# Binding a helical face of a Leeuwenhoekiella protein

Let's begin with a phenylalanine. It sits on a helix in the middle of our site, with methionines and an alanine nearby and charged residues farther out. It belongs to our target, a PH domain-containing protein from Leeuwenhoekiella.

Here is the target: MSTTQDYFFTIQLFNKDIEELNLWMTHLENLTTEINQLAVIEKQLLKNIDINYNLLAFRRKNTLFMASIFRQEQRLLKEKEYGHETYNLKWNREHDLHRSLFTQHLKAFRALQSTVYKKLSLLERR

And here is the starting minibinder, 63 residues long: MTLKEWAKTPIGKRVIRKGMDIAAAEMLKYFKLSSESDGKDSDRNFKAGEAYLNIGLALRKLN

Modelled complex:
């Protein structure tokens, strides 16, 4: 009885983490598009080498974070299908870390985006 | 039968999962090599990692 309940809860917790990773991946794919758009805006309108560098560096960070999320999703799927572990503190801690890193990543993007829009506003007044 | 329909068959799912495992292993290898090298070697390794990531993501979207 308790073994069946433990397996059921383990599957549900793995599935919940996988669903969240899927949402983050979709968001990161959208960020790739937004970063590319900001880079075009910078190149065509601002022509600011420091902003260009920061956008390209952030694009690399976004790619690496997508890789981390893809890897974690594959690890969870393997454990769910072939693994012998219950959902334990290790898996929970890894997911909480990814959530914290994702939140920090979004904040960093919005700060960079805000900088671009501020400089565009100054150009429009000229 | 479309590629998307094939991907949902039992055989297609297994092939897709194996492909994603290979892509994940190769991308991690090349991203690690990128972090351990500099200049043009680092850029080349990063692009290789990106290519494998994109293969993995394309396979992921089939399922």
């Amino acid at each position: 009885m308790s073994t069946t309940q433990d397996y059921f809860f383990t599957i549900q917790l793995f599935n919940k983490d996988i669903e969240e990773l899927n949402l983050w991946m979709t968001h990161l794919e959208n960020l790739t598009t937004e970063i590319n758009q900001l880079a075009v805006i910078e190149k065509q309108l601002l022509k600011n080498i420091d902003i260009n560098y920061n956008l390209l560096a952030f694009r690399r960070k976004n790619t690496l974070f997508m890789a981390s999320i893809f890897r974690q999703e594959q690890r969870l799927l393997k454990e769910k299908e072939y693994g012998h572990e219950t959902y334990n503190l290790k898996w929970n801690r890894e997911h909480d870390l990814h959530r914290s890193l994702f939140t920090q990543h979004l904040k960093a993007f919005r700060a960079l985006q805000s900088t671009v829009y501020k400089k565009l506003s100054l150009l429009e007044r000229r | 039968m479309t590629l998307k329909e094939w991907a949902k068959t039992p055989i297609g799912k297994r092939v897709i999962r194996k492909g994603m495992d290979i892509a994940a292993a190769e991308m991690l290898k090349y991203f690690k090599l990128s972090s351990e090298s500099d200049g043009k070697d680092s850029d080349r390794n990063f692009k290789a990692g990106e290519a494998y990531l994109n293969i993995g993501l394309a396979l992921r979207k089939l399922n």

That phenylalanine is target Phe70, and the binder's second and third helices both lie against it. At each step we compare a variant with the parent, meaning the best design so far. Every structure and every change in binding here comes from computation, with nothing measured.

## The outskirts and the second helix

Our first step is K40E, and as I read the prediction, it is a non-event for binding. Position 40, on the binder's third helix, makes no lasting contact as lysine or glutamate, which probably explains why reversing its charge matters so little.

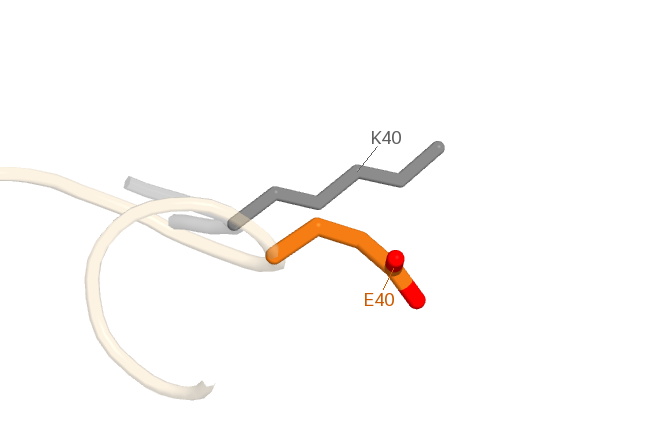
K40E, with no target residue near enough to draw; close-ups show old side chains in gray, new ones in orange and target residues in blue. Only one of the repeated predictions is pictured each time, with dashes for its possible hydrogen bonds; only those that persist from model to model count as bonds in the text.

Next, note that F31Y is expected to weaken the complex greatly. Binder Phe31, on the second helix, rests against target Leu64 and Ala67, and so does tyrosine. The contacts don't explain the loss, though I suspect the added hydroxyl is costly to bury on a nonpolar patch.

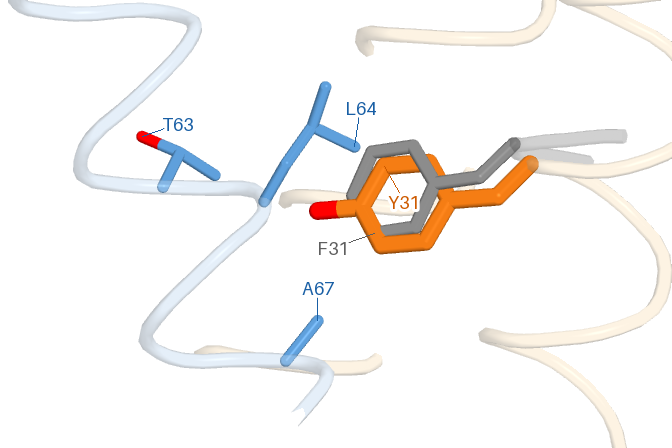
F31Y beside target Thr63, Leu64 and Ala67.

With D21E, predicted binding holds steady. Binder Asp21 forms a salt bridge with target Lys78, while the longer glutamate finds no regular partner. That bridge seems to contribute little, and we keep the starting design.

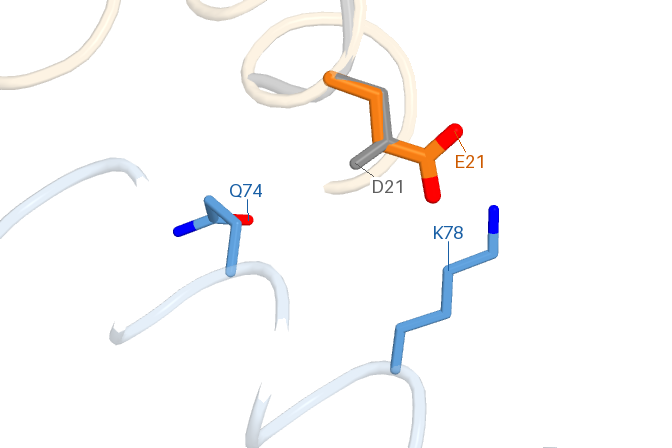
D21E with target Gln74 and Lys78.

The binder bearing A24L is predicted to stick better than the parent. Alanine touches only target Phe70; leucine also reaches Arg71 and Gln74, although binder Met20 lets go of Gln74. The larger side chain plausibly fills spare room between the second helix and the target. This variant becomes the parent.

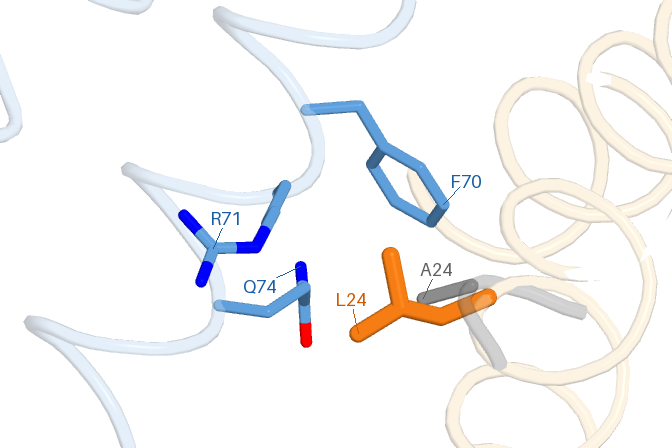
A24L with target Phe70, Arg71 and Gln74.

## Around the central phenylalanine

Compared with that parent, L57F produces looser computed binding. On the third helix, binder Leu57 lies against target Met25 and Phe70. Phenylalanine keeps both and adds Glu29 and Met66, but binder Leu53 loses target Ala67. The ring may disturb neighbouring packing even as it touches more of the target. Leucine stays.

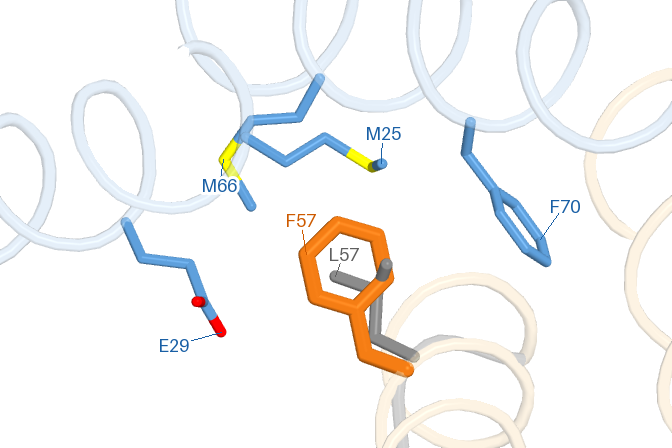
L57F among target Met25, Glu29, Met66 and Phe70.

The way I see it, M27W is a predicted loss for binding. Binder Met27, on the second helix, spans target Ala67 and Phe70, whereas tryptophan keeps only Ala67. Binder Leu28 and Leu53 also part from target Arg71 and Met66, respectively, though binder Met20 regains Gln74. A flexible chain apparently fits here better than a broad, rigid ring.

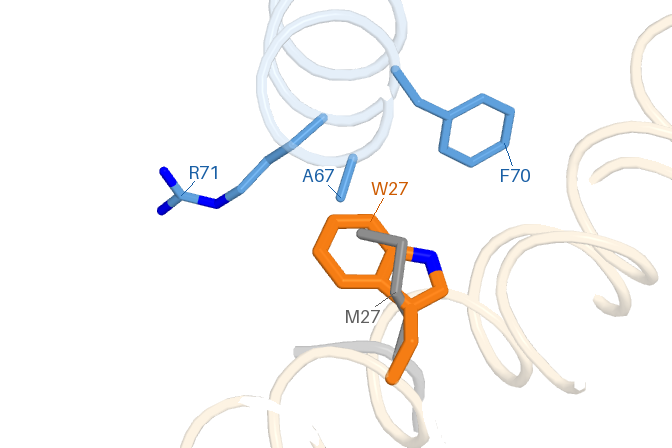
M27W with target Ala67, Phe70 and Arg71.

## The polar end of the second helix

Notice that K18E is expected to strengthen the complex. Neither residue at binder position 18 stays in touch with the target, so contacts offer no explanation. Perhaps a negative charge suits this lysine- and arginine-rich stretch of the binder. We carry the mutation forward.

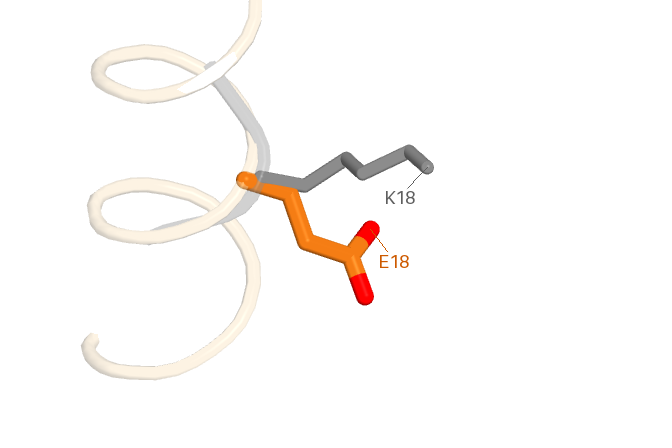
K18E, with no target residue close enough to show.

With R17I, modelled binding is about unchanged. Binder Arg17 pairs with target Glu81; isoleucine instead leans on target Leu77 and Tyr82, with a backbone hydrogen bond to Gln74. Binder Lys13 takes over the Glu81 bridge, and binder Arg14 and Asp21 settle against target Tyr82 and Lys78. Meanwhile, binder Leu57 and Arg60 leave Phe70. The gains and losses may cancel, and the parent stands.

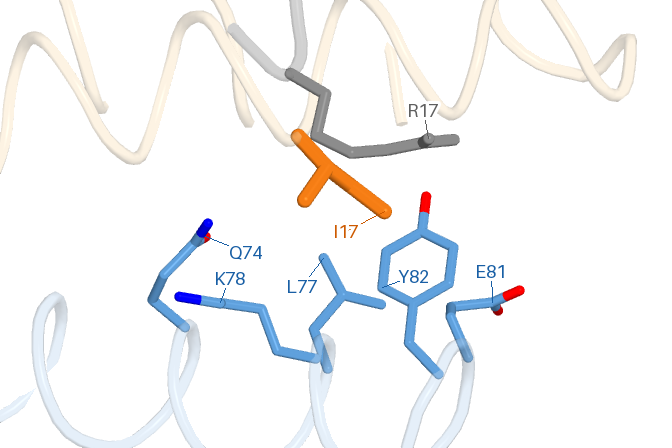
R17I with target Gln74, Leu77, Lys78, Glu81 and Tyr82.

## Across both contact helices

The binder bearing L24K and F46I is predicted to stick far worse than the parent. Lys24 keeps target Phe70 and Gln74, loses Arg71, and brings its positive charge near target Lys78. On the third helix, binder Phe46 covers target Arg60, Thr63 and Leu64, while isoleucine reaches only Arg60. Repulsion and lost packing could both matter, and this step cannot separate them.

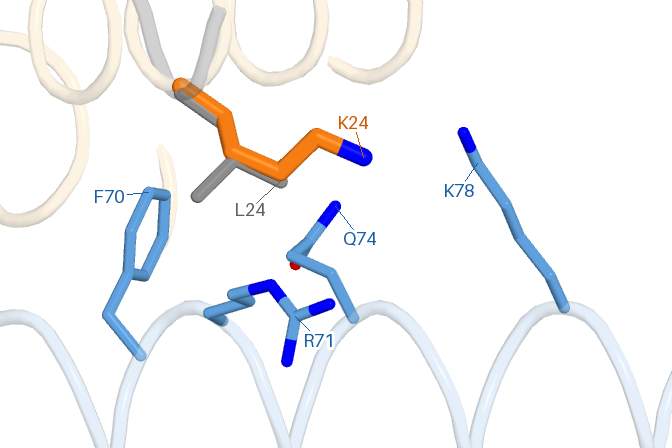
L24K with target Phe70, Arg71, Gln74 and Lys78.

Set against the parent, L24E produces equivalent predicted binding. Glutamate gives up leucine's contact with target Gln74, but still lies along Phe70 and Arg71 and forms a salt bridge with the arginine. That pairing may compensate for a less greasy side chain. We keep leucine.

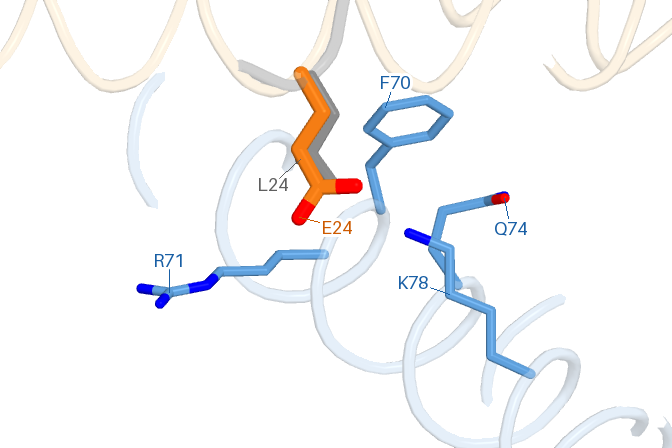
L24E with target Phe70, Arg71, Gln74 and Lys78.

I read L53T as making no real difference to computed binding. Binder Leu53 touches target Met66, Ala67 and Phe70, and the smaller threonine retains only Ala67. The contacts don't tell us why that is tolerated. The parent is unchanged.

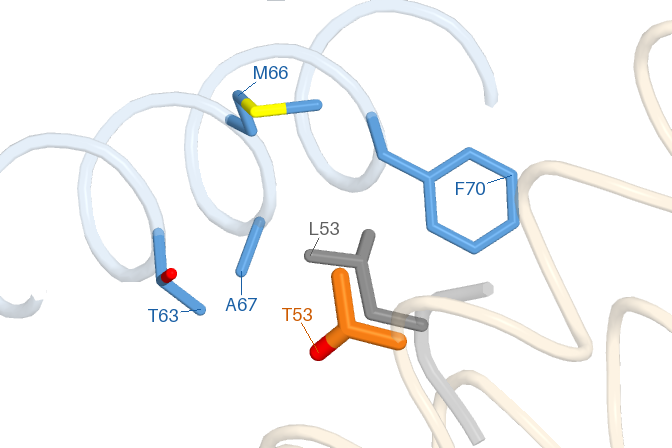
L53T facing target Thr63, Met66, Ala67 and Phe70.

Now take R17Q with L24V, a pair expected to strengthen the complex. Glutamine trades arginine's bridge to target Glu81 for a hydrogen bond to Gln74. Valine withdraws from target Arg71 and Gln74 but stays on Phe70. Perhaps the shorter side chain leaves Gln74 free for its new partner, but neither mutation can claim the credit alone. Both enter the parent.

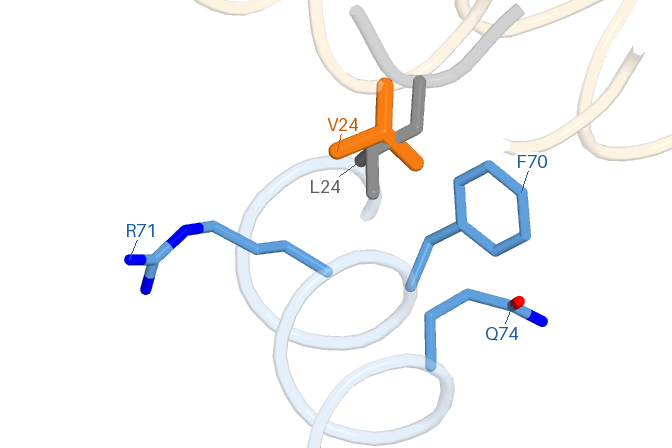
L24V with target Phe70, Arg71 and Gln74.

With D21R and V24W, predicted binding weakens sharply. Arginine forfeits the bridge to target Lys78 and finds no replacement. Tryptophan spreads from target Phe70 onto Ala67 and Arg71, while binder Gln17, Met27 and Leu28 lose their respective holds on Gln74, Phe70 and Arg71. That looks like crowding, although the charge reversal may share the blame.

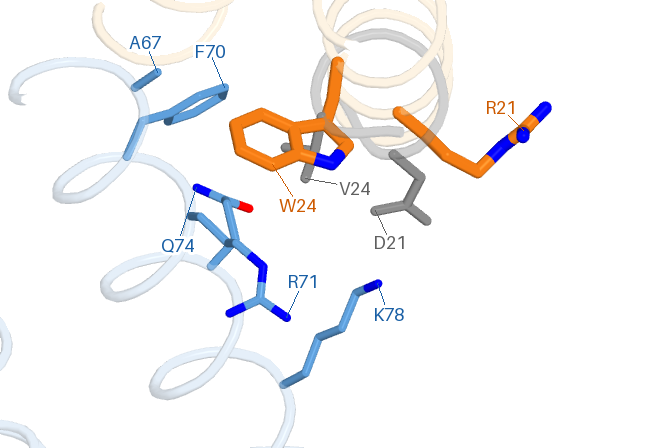
V24W and D21R with target Ala67, Phe70, Arg71, Gln74 and Lys78.

The binder bearing F31D is modelled as holding the target far less well than the parent does. Aspartate abandons target Leu64 and Ala67 for a salt bridge with Arg71. Taken with the tyrosine result, this suggests that the patch needs a wholly nonpolar partner, and that a new charge pair is a poor substitute.

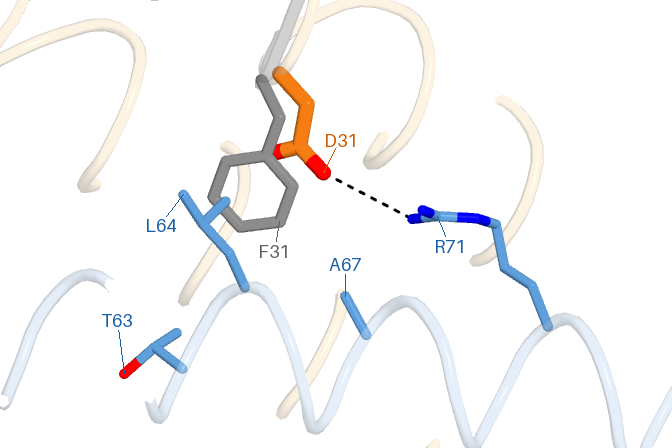
F31D with target Thr63, Leu64, Ala67 and Arg71.

## Along the third helix

Relative to the parent, K61R gives much the same predicted binding. In this parent, binder Lys61 only grazes target Glu29, whereas arginine forms a salt bridge with it. Water may compete for these charges at the rim, leaving little net benefit. Lysine stays.

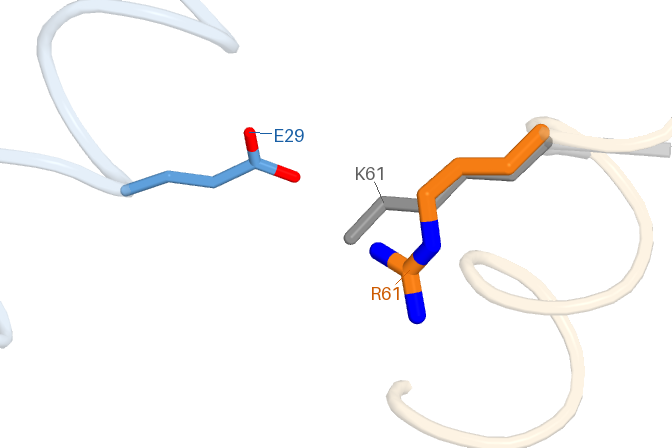
K61R beside target Glu29.

To my eye, F46I with R60K is a loss for computed binding. Lysine preserves what binder Arg60 does: a hydrogen bond to target Asn22, packing against Phe70 and Glu73, and a salt bridge with Glu73. Isoleucine keeps target Arg60 and Leu64 but drops Thr63, and binder Met20 slips off target Gln74. I suspect the missing ring, though the pair leaves that unproven.

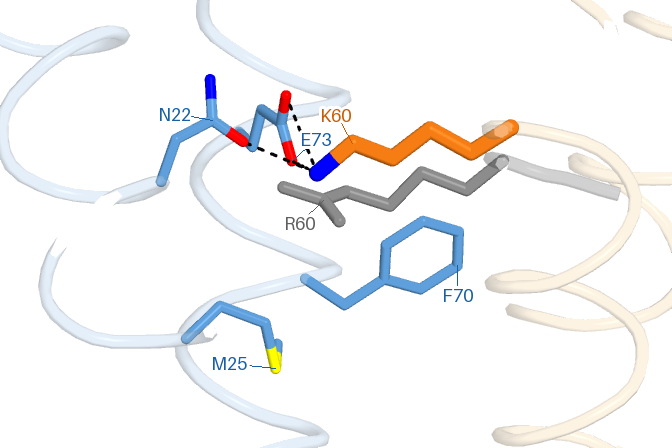
Binder R60K with target Asn22, Met25, Phe70 and Glu73.

Note that F46E, made alone, is expected to weaken the complex. You might imagine glutamate pairing with target Arg60, but it merely rests there, losing Thr63 and Leu64. Binder Asp43 also loses its bridge to that arginine. The ring may both cover the patch and hold the arginine in position.

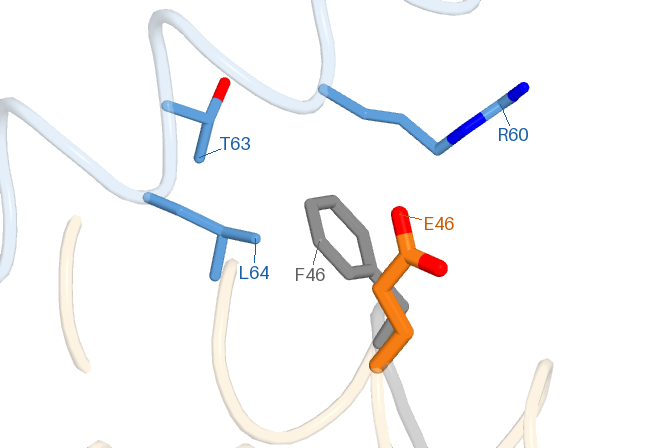
F46E with target Arg60, Thr63 and Leu64.

With F46G, modelled binding weakens. Glycine scarcely reaches target Arg60, leaves Thr63 and Leu64, and again costs binder Asp43 its bridge. Since no charge is introduced, lost packing is a plausible common cause, though glycine may also loosen the helix. We keep Phe46.

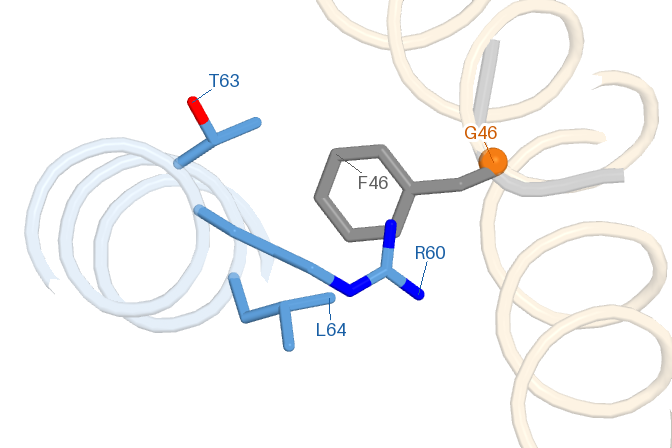
F46G with target Arg60, Thr63 and Leu64.

The binder bearing K40E, now made from the current parent, is predicted to stick about as well as that parent. As before, neither side chain settles on the target, and the mutation is left behind.

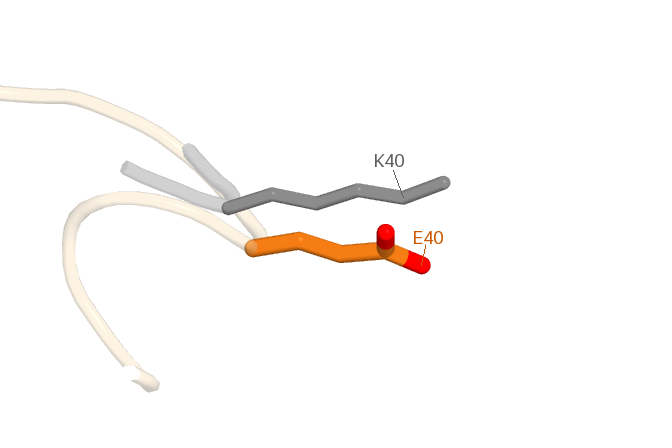
K40E, with no target residue within drawing range.

## The whole interface

The best design in the series carries R17Q, K18E and A24V relative to the start. Its predicted binding is far better, and its interface is modelled with confidence.

Here is its sequence: MTLKEWAKTPIGKRVIQEGMDIAVAEMLKYFKLSSESDGKDSDRNFKAGEAYLNIGLALRKLN

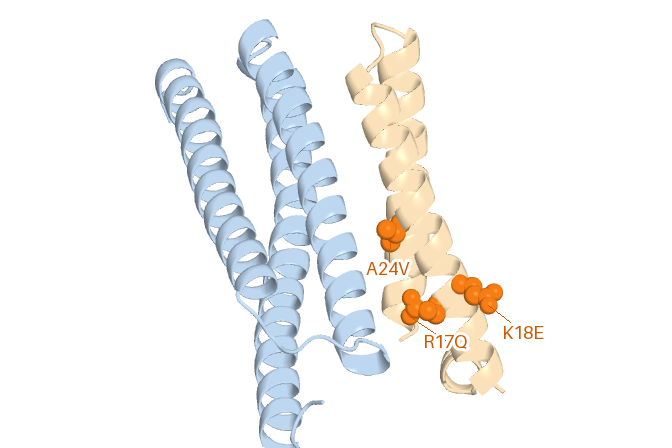
The final complex, with the target pale blue, the binder pale orange and side chains that differ from the start as orange spheres.

So what does this target want? The predictions favor moderately sized nonpolar side chains around target Phe70, supplied here by binder Met20, Val24, Met27, Leu53 and Leu57. There is some latitude, since threonine at 53 and glutamate at 24 each match leucine. They also favor phenylalanine at binder position 31, over target Leu64 and Ala67, and at 46, over target Arg60, Thr63 and Leu64. Every variant that replaces either ring fares worse.

Around that core, the favored design has binder Gln17 hydrogen-bonded to target Gln74, and binder Asp21, Asp43 and Arg60 paired with target Lys78, Arg60 and Glu73, respectively. Glutamate is preferred to lysine at binder position 18, despite having no lasting contact.

The predictions argue against bulky aromatics at binder positions 27 and 57, and against polar replacements at 31 or 46. Less certainly, because they come only in pairs, they discourage lysine or tryptophan at 24 and arginine at 21. Above all, they favor preserving the nonpolar fit over adding another salt bridge.